# Interface edits in a minibinder against a type I restriction-modification specificity protein

Target sequence: MPKDWREGILSDIATVMMGQSPAGTTFNTDGIGTVFYQGRAEFGFRFPSRRLFTTQSKRMAMKGDVLVSIRAPVGDLNVAFEPCCLGRGLAAIQSNNCQSFTLYTMFVLKRVLNIYNGEGTVFGSINKDDMMNLPILIPSSQILQRFEVLVNPIDAAIETNYVENCHLQNLRDALFPRLMSGEIDVSHLKTD

Starting binder sequence: MDENVLVSVLVRLKSGEEVYLSPLLDLKGRPHLALFDDDNNLLSAAELPSAEDFARARREIAAANRIADERGEPMEADDPADAEFIEFIEGQ

Modelled complex:
């Protein structure tokens, strides 16, 4: 165990919220209401895609919460980009006071979470109590501050790239029909 | 229905306990009808005889969930209004 670190459990640094699916009749693809993630299918590199929305959200995750799959399979991770509703196949890990450390703690825990995909389970699942009691190492506050200083610029760049990619996709989708019809000179398209 | 979509319905038992009823495949791909509590503890499960029974269970449970959500209340284990759903579940 590294110097200035202590043994703890996940619930020492975060709370766990199990998802609660809204009614299927409240779903839409038109952007009305709250974005809804049915499961890990919406997960991207860091942030999930915006596909489904619900007008009757139940339990809400907030921007920066870690999203984790809890059934079939356990342990895929993403981060909420915005307030969102989660289906029963997901949970939110809601940091008490350090979202960056909580996120990277969950990445470290992926190997432990993978145990719940086989040995000791019937359906490849993890319950709330097991999630809360996952063993972690907790550094001193000084080390946490240094971690934040190092990681924040990287996470900010990831978020910026995500927003830019969303904008580029929207631009491409708006222009593609006109390019196929010959209405627009391709020299106006941004190329990187 | 997309096989990757988790289907469940909230049921209130006679004890007053609220549980989620879900058709799921086990780790060997065999279909089951499973009960979970709100904390995702597995409470019980029964293997379904066939892929056809699994597909039917998914449809029936999705329909029951739609009804429960429209009412703003769970399916009730001893409620005559839910009898068709209860008979379906007990016949599995």
């Amino acid at each position: 165990m590294p110097k200035d670190w202590r043994e703890g459990i996940l619930s020492d640094i975060a709370t766990v919220m199990m998802g609660q699916s809204p009614a299927g009749t409240t779903f839409n693809t038109d952007g009305i209401g709250t974005v809804f993630y049915q499961g890990r299918a919406e997960f991207g590199f860091r942030f999930p895609s915006r596909r489904l929305f619900t007008t009757q959200s139940k339990r809400m995750a907030m921007k920066g919460d870690v999203l984790v799959s809890i059934r079939a399979p356990v342990g895929d991770l993403n981060v909420a980009f915005e307030p969102c509703c989660l289906g029963r196949g997901l949970a939110a890990i809601q940091s008490n006071n350090c979202q960056s450390f909580t996120l990277y703690t969950m990445f470290v825990l992926k190997r432990v979470l993978n145990i719940y995909n086989g040995e000791g389970t019937v359906f490849g699942s993890i319950n709330k109590d097991d999630m809360m009691n996952l063993p972690i190492l907790i550094p001193s506050s000084q080390i946490l501050q240094r971690f934040e200083v190092l990681v924040n610029p990287i996470d900010a760049a990831i978020e910026t790239n995500y927003v830019e990619n969303c904008h580029l996709q929207n631009l491409r989708d708006a222009l593609f029909p006109r390019l196929m019809s010959g209405e627009i000179d391709v020299s106006h398209l941004k190329t990187d | 229905m997309d096989e990757n979509v988790l289907v469940s319905v909230l049921v209130r038992l006679k004890s007053g306990e609220e549980v989620y009823l879900s058709p799921l495949l086990d780790l060997k791909g065999r279909p089951h009808l499973a009960l979970f509590d709100d904390d995702n503890n597995l409470l019980s499960a029964a293997e379904l005889p066939s892929a056809e029974d699994f597909a039917r269970a998914r449809r029936e449970i999705a329909a029951a969930n739609r009804i429960a959500d429209e009412r703003g209340e769970p399916m009730e284990a001893d409620d005559p209004a839910d009898a068709e759903f209860i008979e379906f579940i007990e016949g599995q």

The target is a bacterial protein containing a type I restriction-modification DNA specificity domain, and the binder is a 92-residue minibinder. The site consists mostly of target loops, including Q20 to A23 and T121 to N127. It offers basic side chains, such as R59, R71 and R88, as well as hydrophobic ones, such as I70, V122 and F123.

All structures and binding effects described here are predicted rather than measured. Each mutant is made from the running best and compared with it, beginning with the starting design, which cannot be placed on the target with confidence.

## L27->I

The edit L27->I is predicted to be neutral. In the mutant, this binder loop residue forms a backbone-to-backbone hydrogen bond with target V122 and rests against F123. The start offers no reliable contacts for comparison, and it remains the running best.

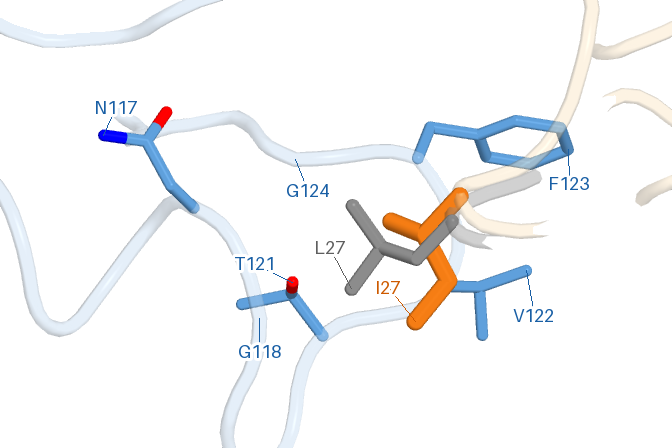
L27->I beside target V122, F123 and their neighbours, with the old side chain in gray, the new one in orange and target residues in blue. Only one of the repeated predictions is pictured each time, with dashes for its possible hydrogen bonds; the discussion ignores those that don't recur across predictions.

## L42->F

L42->F comes out level with the start in the prediction. Neither leucine nor the larger phenylalanine at this binder loop position yields a well-defined complex, so there are no contacts to interpret. The edit is not kept.

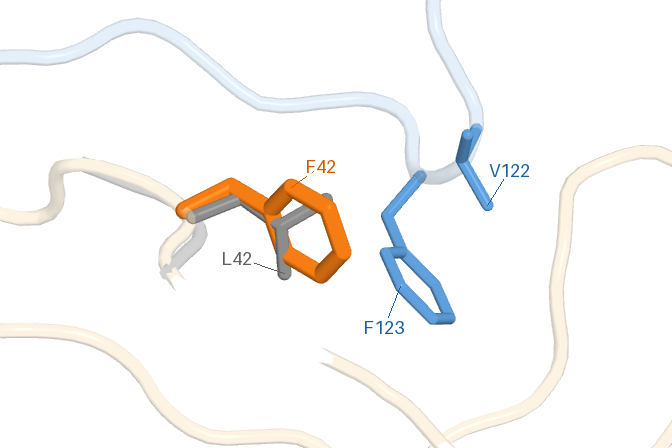
L42->F with target V122 and F123.

## L6->I and S22->E

Together, L6->I and S22->E are predicted to improve binding greatly, and this mutant becomes the running best. The binder now has a defined placement, in which loop residue I6 lies against target R71 and R88 while E22, on strand 2, forms salt bridges with both. Glutamate supplies a charge and reach that serine lacks, and isoleucine may cover the nonpolar parts of the arginines. Their separate contributions are unresolved.

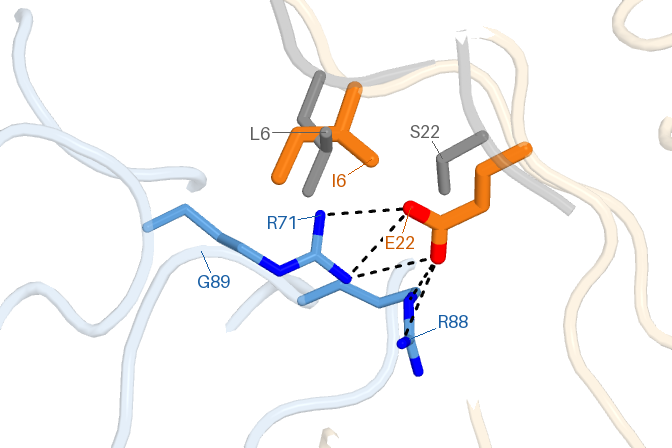
L6->I and S22->E with target R71, R88 and G89.

## V5->E

V5->E underperforms in silico and is set aside. The binder's loop valine only grazes target Q38, and glutamate makes no lasting contact. So small a loss does not clearly explain the result, although an extra acid evidently does not help merely because the site is basic.

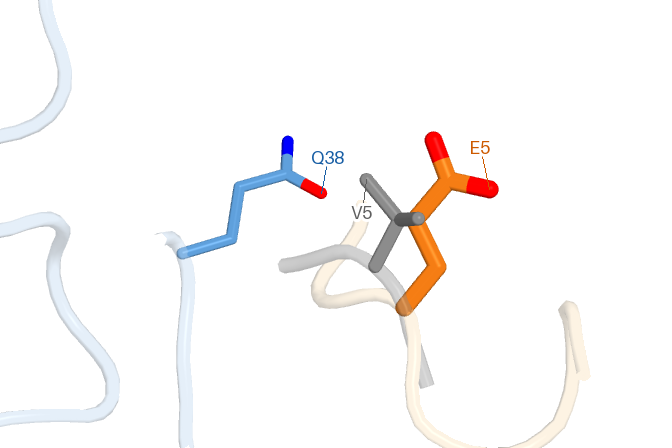
V5->E with target Q38.

## D26->V

D26->V is predicted to be strongly deleterious. Aspartate, on binder strand 2, sits against target V122 and F123, whereas the valine mutant has no dependable placement. Hydrophobic neighbours might seem to suit valine, but the aspartate may help shape the binder loop that follows it.

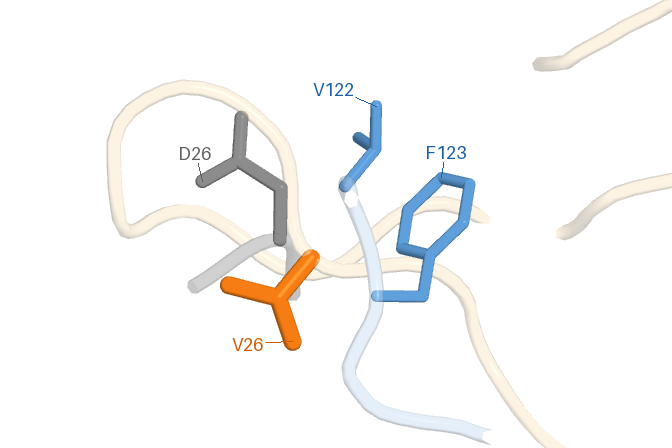
D26->V overlaid on the earlier design's pose, with target V122 and F123.

## A45->F and N65->R

The mutant carrying A45->F and N65->R comes out ahead in the prediction, and both edits are carried forward. On binder strand 4, alanine touches only target F123, while phenylalanine also reaches V122, plausibly covering more hydrophobic surface. On helix 1, asparagine's glancing contact with target P22, A23 and G24 gives way to a hydrogen bond from arginine to the P22 backbone.

Elsewhere, binder D69 gains a hydrogen bond to the target G24 backbone, and binder L27 loses contact with target T121. Either edit, or both, could account for the gain.

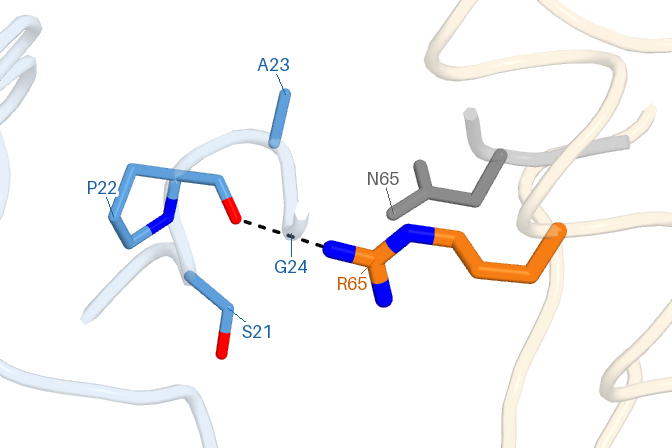
N65->R with target S21, P22, A23 and G24.

## Y20->N and R65->M

Combining Y20->N with R65->M is predicted to impair binding. On binder strand 2, asparagine still touches target R88, though it lacks tyrosine's broad ring. Methionine rests against target A23 but gives up the hydrogen bond to P22. Both changes could contribute, and neither is retained.

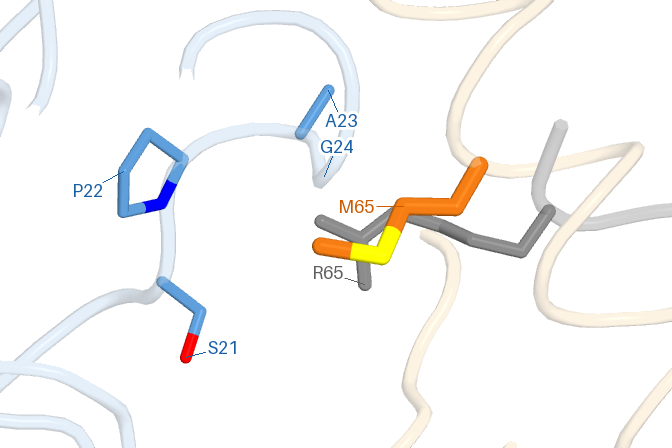
R65->M with target S21, P22, A23 and G24.

## A34->M and L42->E

With A34->M and L42->E, the binder comes out far behind in the prediction. In the running best, both A34 on strand 3 and loop residue L42 contact target F123, but the mutant cannot be positioned reliably. Methionine may crowd the ring, and glutamate would put a charge against it. The pair does not distinguish these explanations.

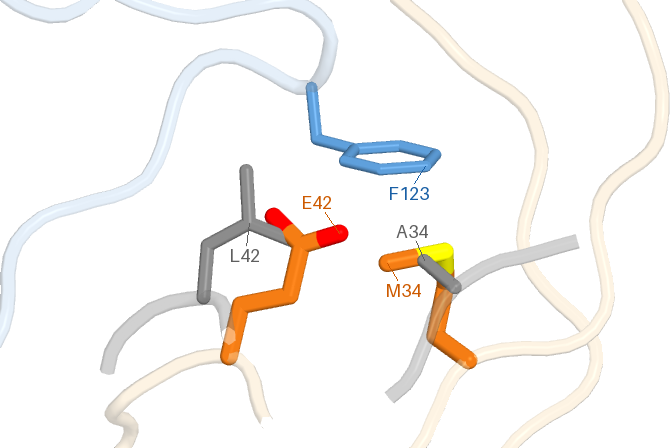
A34->M and L42->E with target F123.

## D38->Y and L42->F

The pairing of D38->Y and L42->F is predicted to be severely damaging. Beforehand, binder loop residue D38 forms a salt bridge with target R59, and L42 contacts target F123. Afterwards, no credible arrangement of the complex emerges. Lost charge pairing, added bulk or both could be responsible.

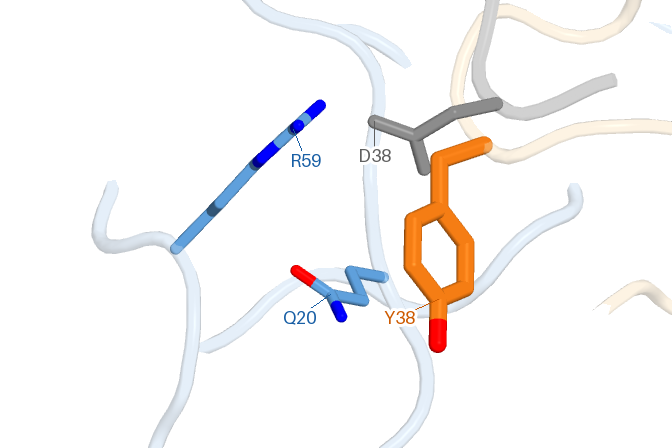
D38->Y in the double mutant, with target Q20 and R59.

## D38->Y

On its own, D38->Y is predicted to be tolerated, without displacing the running best. Tyrosine trades the salt bridge with target R59 for contact with Q20, and binder S8 gains a hydrogen bond to target R88. Meanwhile, binder A34 loses contact with target F123, and binder N40 loses its hydrogen bond to the target I70 backbone and its packing against R71.

These changes appear to balance. The preceding mutant's decline therefore probably involves L42->F, alone or in combination. That edit's earlier neutrality may reflect a starting design with no defined interface to lose.

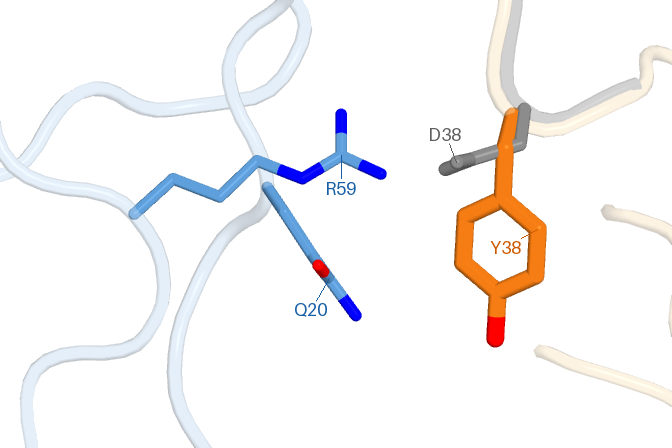
D38->Y with target Q20 and R59.

## D69->P

D69->P underperforms by a wide margin in silico. Aspartate touches target A23 and hydrogen-bonds to the G24 backbone, whereas proline holds no persistent contact and may distort binder helix 1. Binder N40 also loses its hydrogen bond to target I70. New contacts from binder Y20, N40 and R66 to target Q20, M18 and T25, respectively, do not compensate.

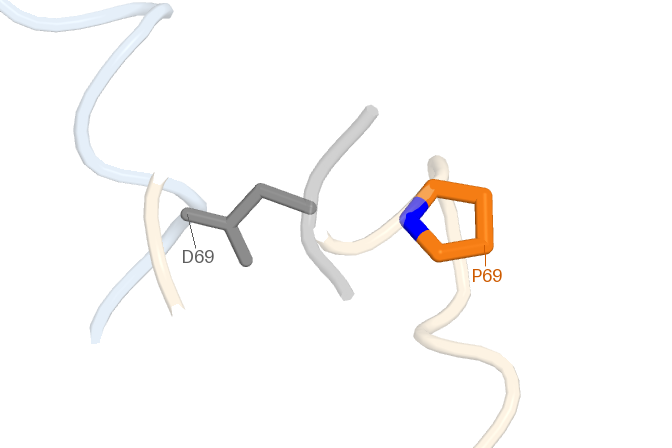
D69->P with the old binder overlaid on the new pose and no target residue near enough to draw.

## Y20->N

Alone, Y20->N is predicted to impair binding severely. The binder's tyrosine lies against target R88, and with asparagine the whole placement becomes uncertain. Aromatic rings pack well against arginine, which may explain the preference. The contacts do not reveal why the penalty is milder when R65->M accompanies this edit.

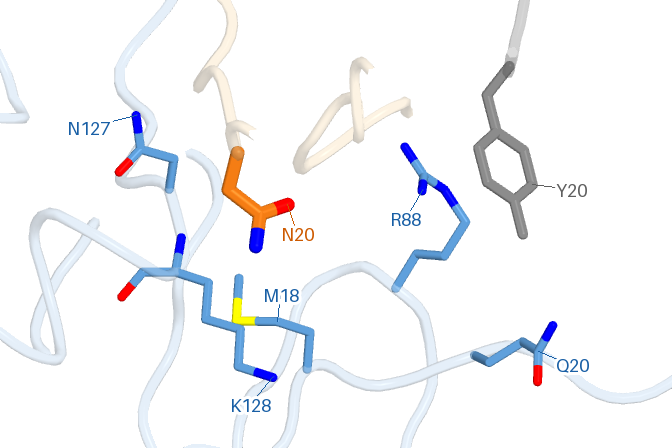
Y20->N overlaid on the earlier design's pose, with target M18, Q20, R88, N127 and K128.

## D26->V in the F45 and R65 background

Applied to the present running best, D26->V again comes out far behind in the prediction. Aspartate's contacts with target V122 and F123 give way to an unresolved complex. Binder F45, although it touches the same pair, does not rescue the edit.

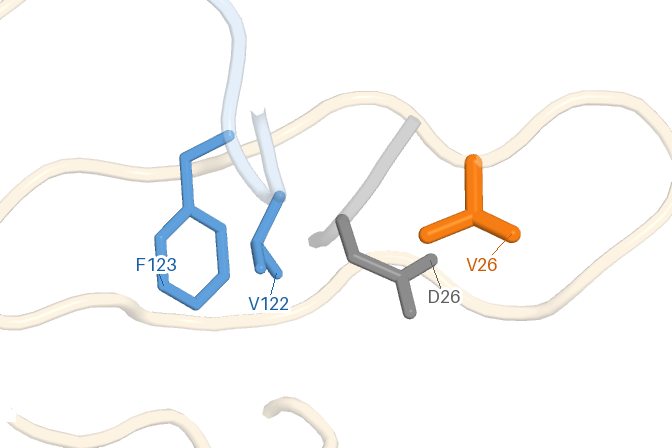
D26->V superimposed on the earlier design's pose, beside target V122 and F123.

## D69->N

D69->N is predicted to be deleterious. Asparagine preserves the contact with target A23 but loses the hydrogen bond to the G24 backbone. Because the two side chains are similar in size, this suggests that the carboxylate matters as a hydrogen-bond acceptor. The larger penalty for proline fits its loss of both contacts.

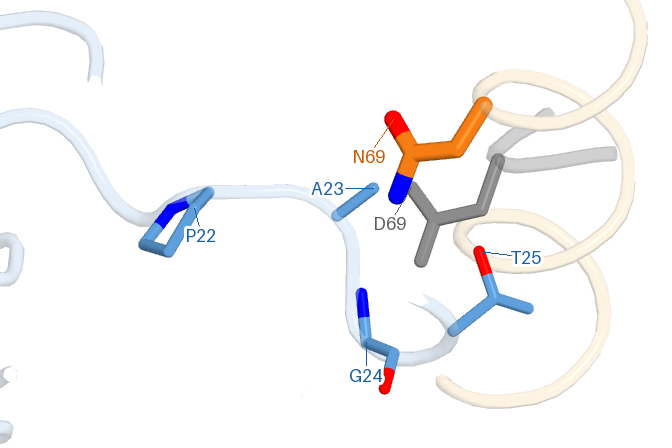
D69->N with target P22, A23, G24 and T25.

## D82->V

D82->V outperforms the running best in silico and is carried forward. Neither residue at this binder loop position makes sustained contact with the target, so the interface does not explain the gain. An effect on the binder's conformation or overall charge is possible.

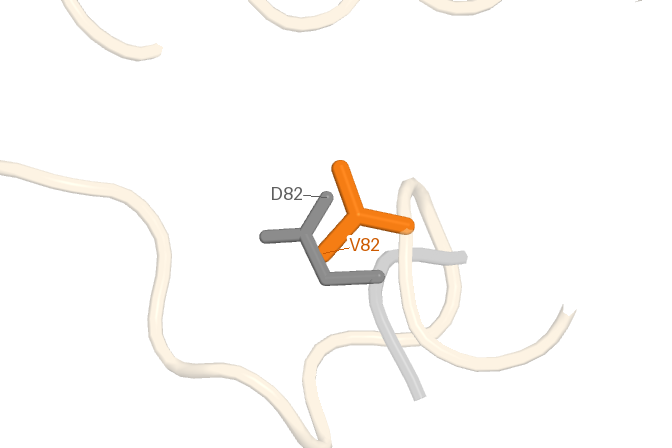
D82->V, with no target residue close enough to be shown.

## D2->R and L27->H

Together, D2->R and L27->H are predicted to be neutral, and the running best stands. Binder loop position 2 has no stable target contact with either residue. L27 touches target N117, G118 and V122 to G124, with a backbone hydrogen bond to V122. Histidine retains packing against N117, G118 and V122, but hydrogen-bonds instead to T121 and the backbones of N117, G118 and T121. Binder L42 also gains contact with target V122. The new polar interactions may offset those lost.

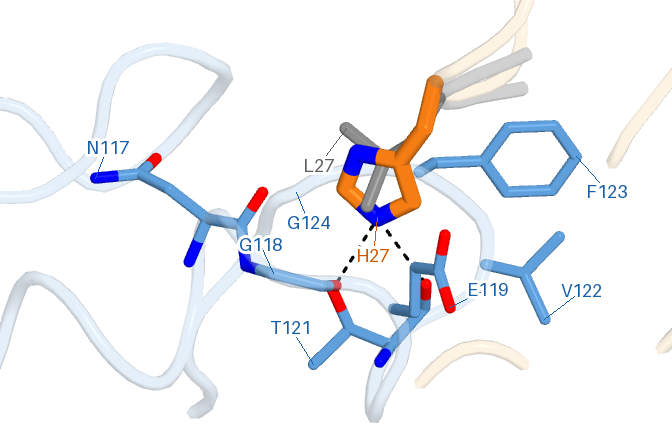
L27->H with target N117 to E119 and T121 to G124.

## The final design and what the target favors

The best design overall carries L6->I, S22->E, A45->F, N65->R and D82->V. It comes out far ahead of the start in the prediction and has a confidently modelled interface.

Final binder sequence: MDENVIVSVLVRLKSGEEVYLEPLLDLKGRPHLALFDDDNNLLSFAELPSAEDFARARREIAAARRIADERGEPMEADDPAVAEFIEFIEGQ

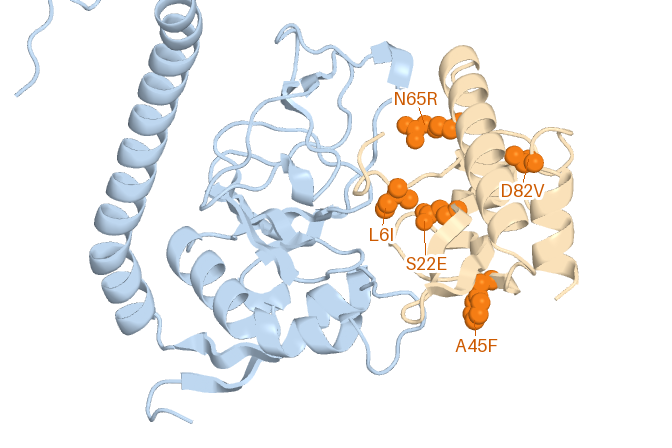
The final complex, with the target in pale blue, the binder in pale orange and side chains that differ from the start as orange spheres.

At target R71 and R88, the predictions favor an acid at binder position 22 that reaches both arginines, supported by nonpolar or aromatic packing from I6, Y20 and F36. Around target F123, they favor a largely hydrophobic surface formed by binder L24, L27, H32, A34, L42 and F45, with aspartate retained at 26. The target backbone at P22 and G24 is best served by hydrogen-bonding partners, here binder R65 and D69. Binder D39, N40 and N41 add modelled hydrogen bonds to target I70, R71 and I126 to K128, although no edit tests these three positions.

Binder positions 27 and 38 accept some variation, and valine is preferred to aspartate at 82 for reasons that remain unclear. The predictions disfavor glutamate at 5, asparagine at 20, valine at 26, and proline or asparagine at 69. On the less direct evidence of paired edits, they also argue against adding bulk at 34, or bulk or charge at 42, where the binder meets target F123.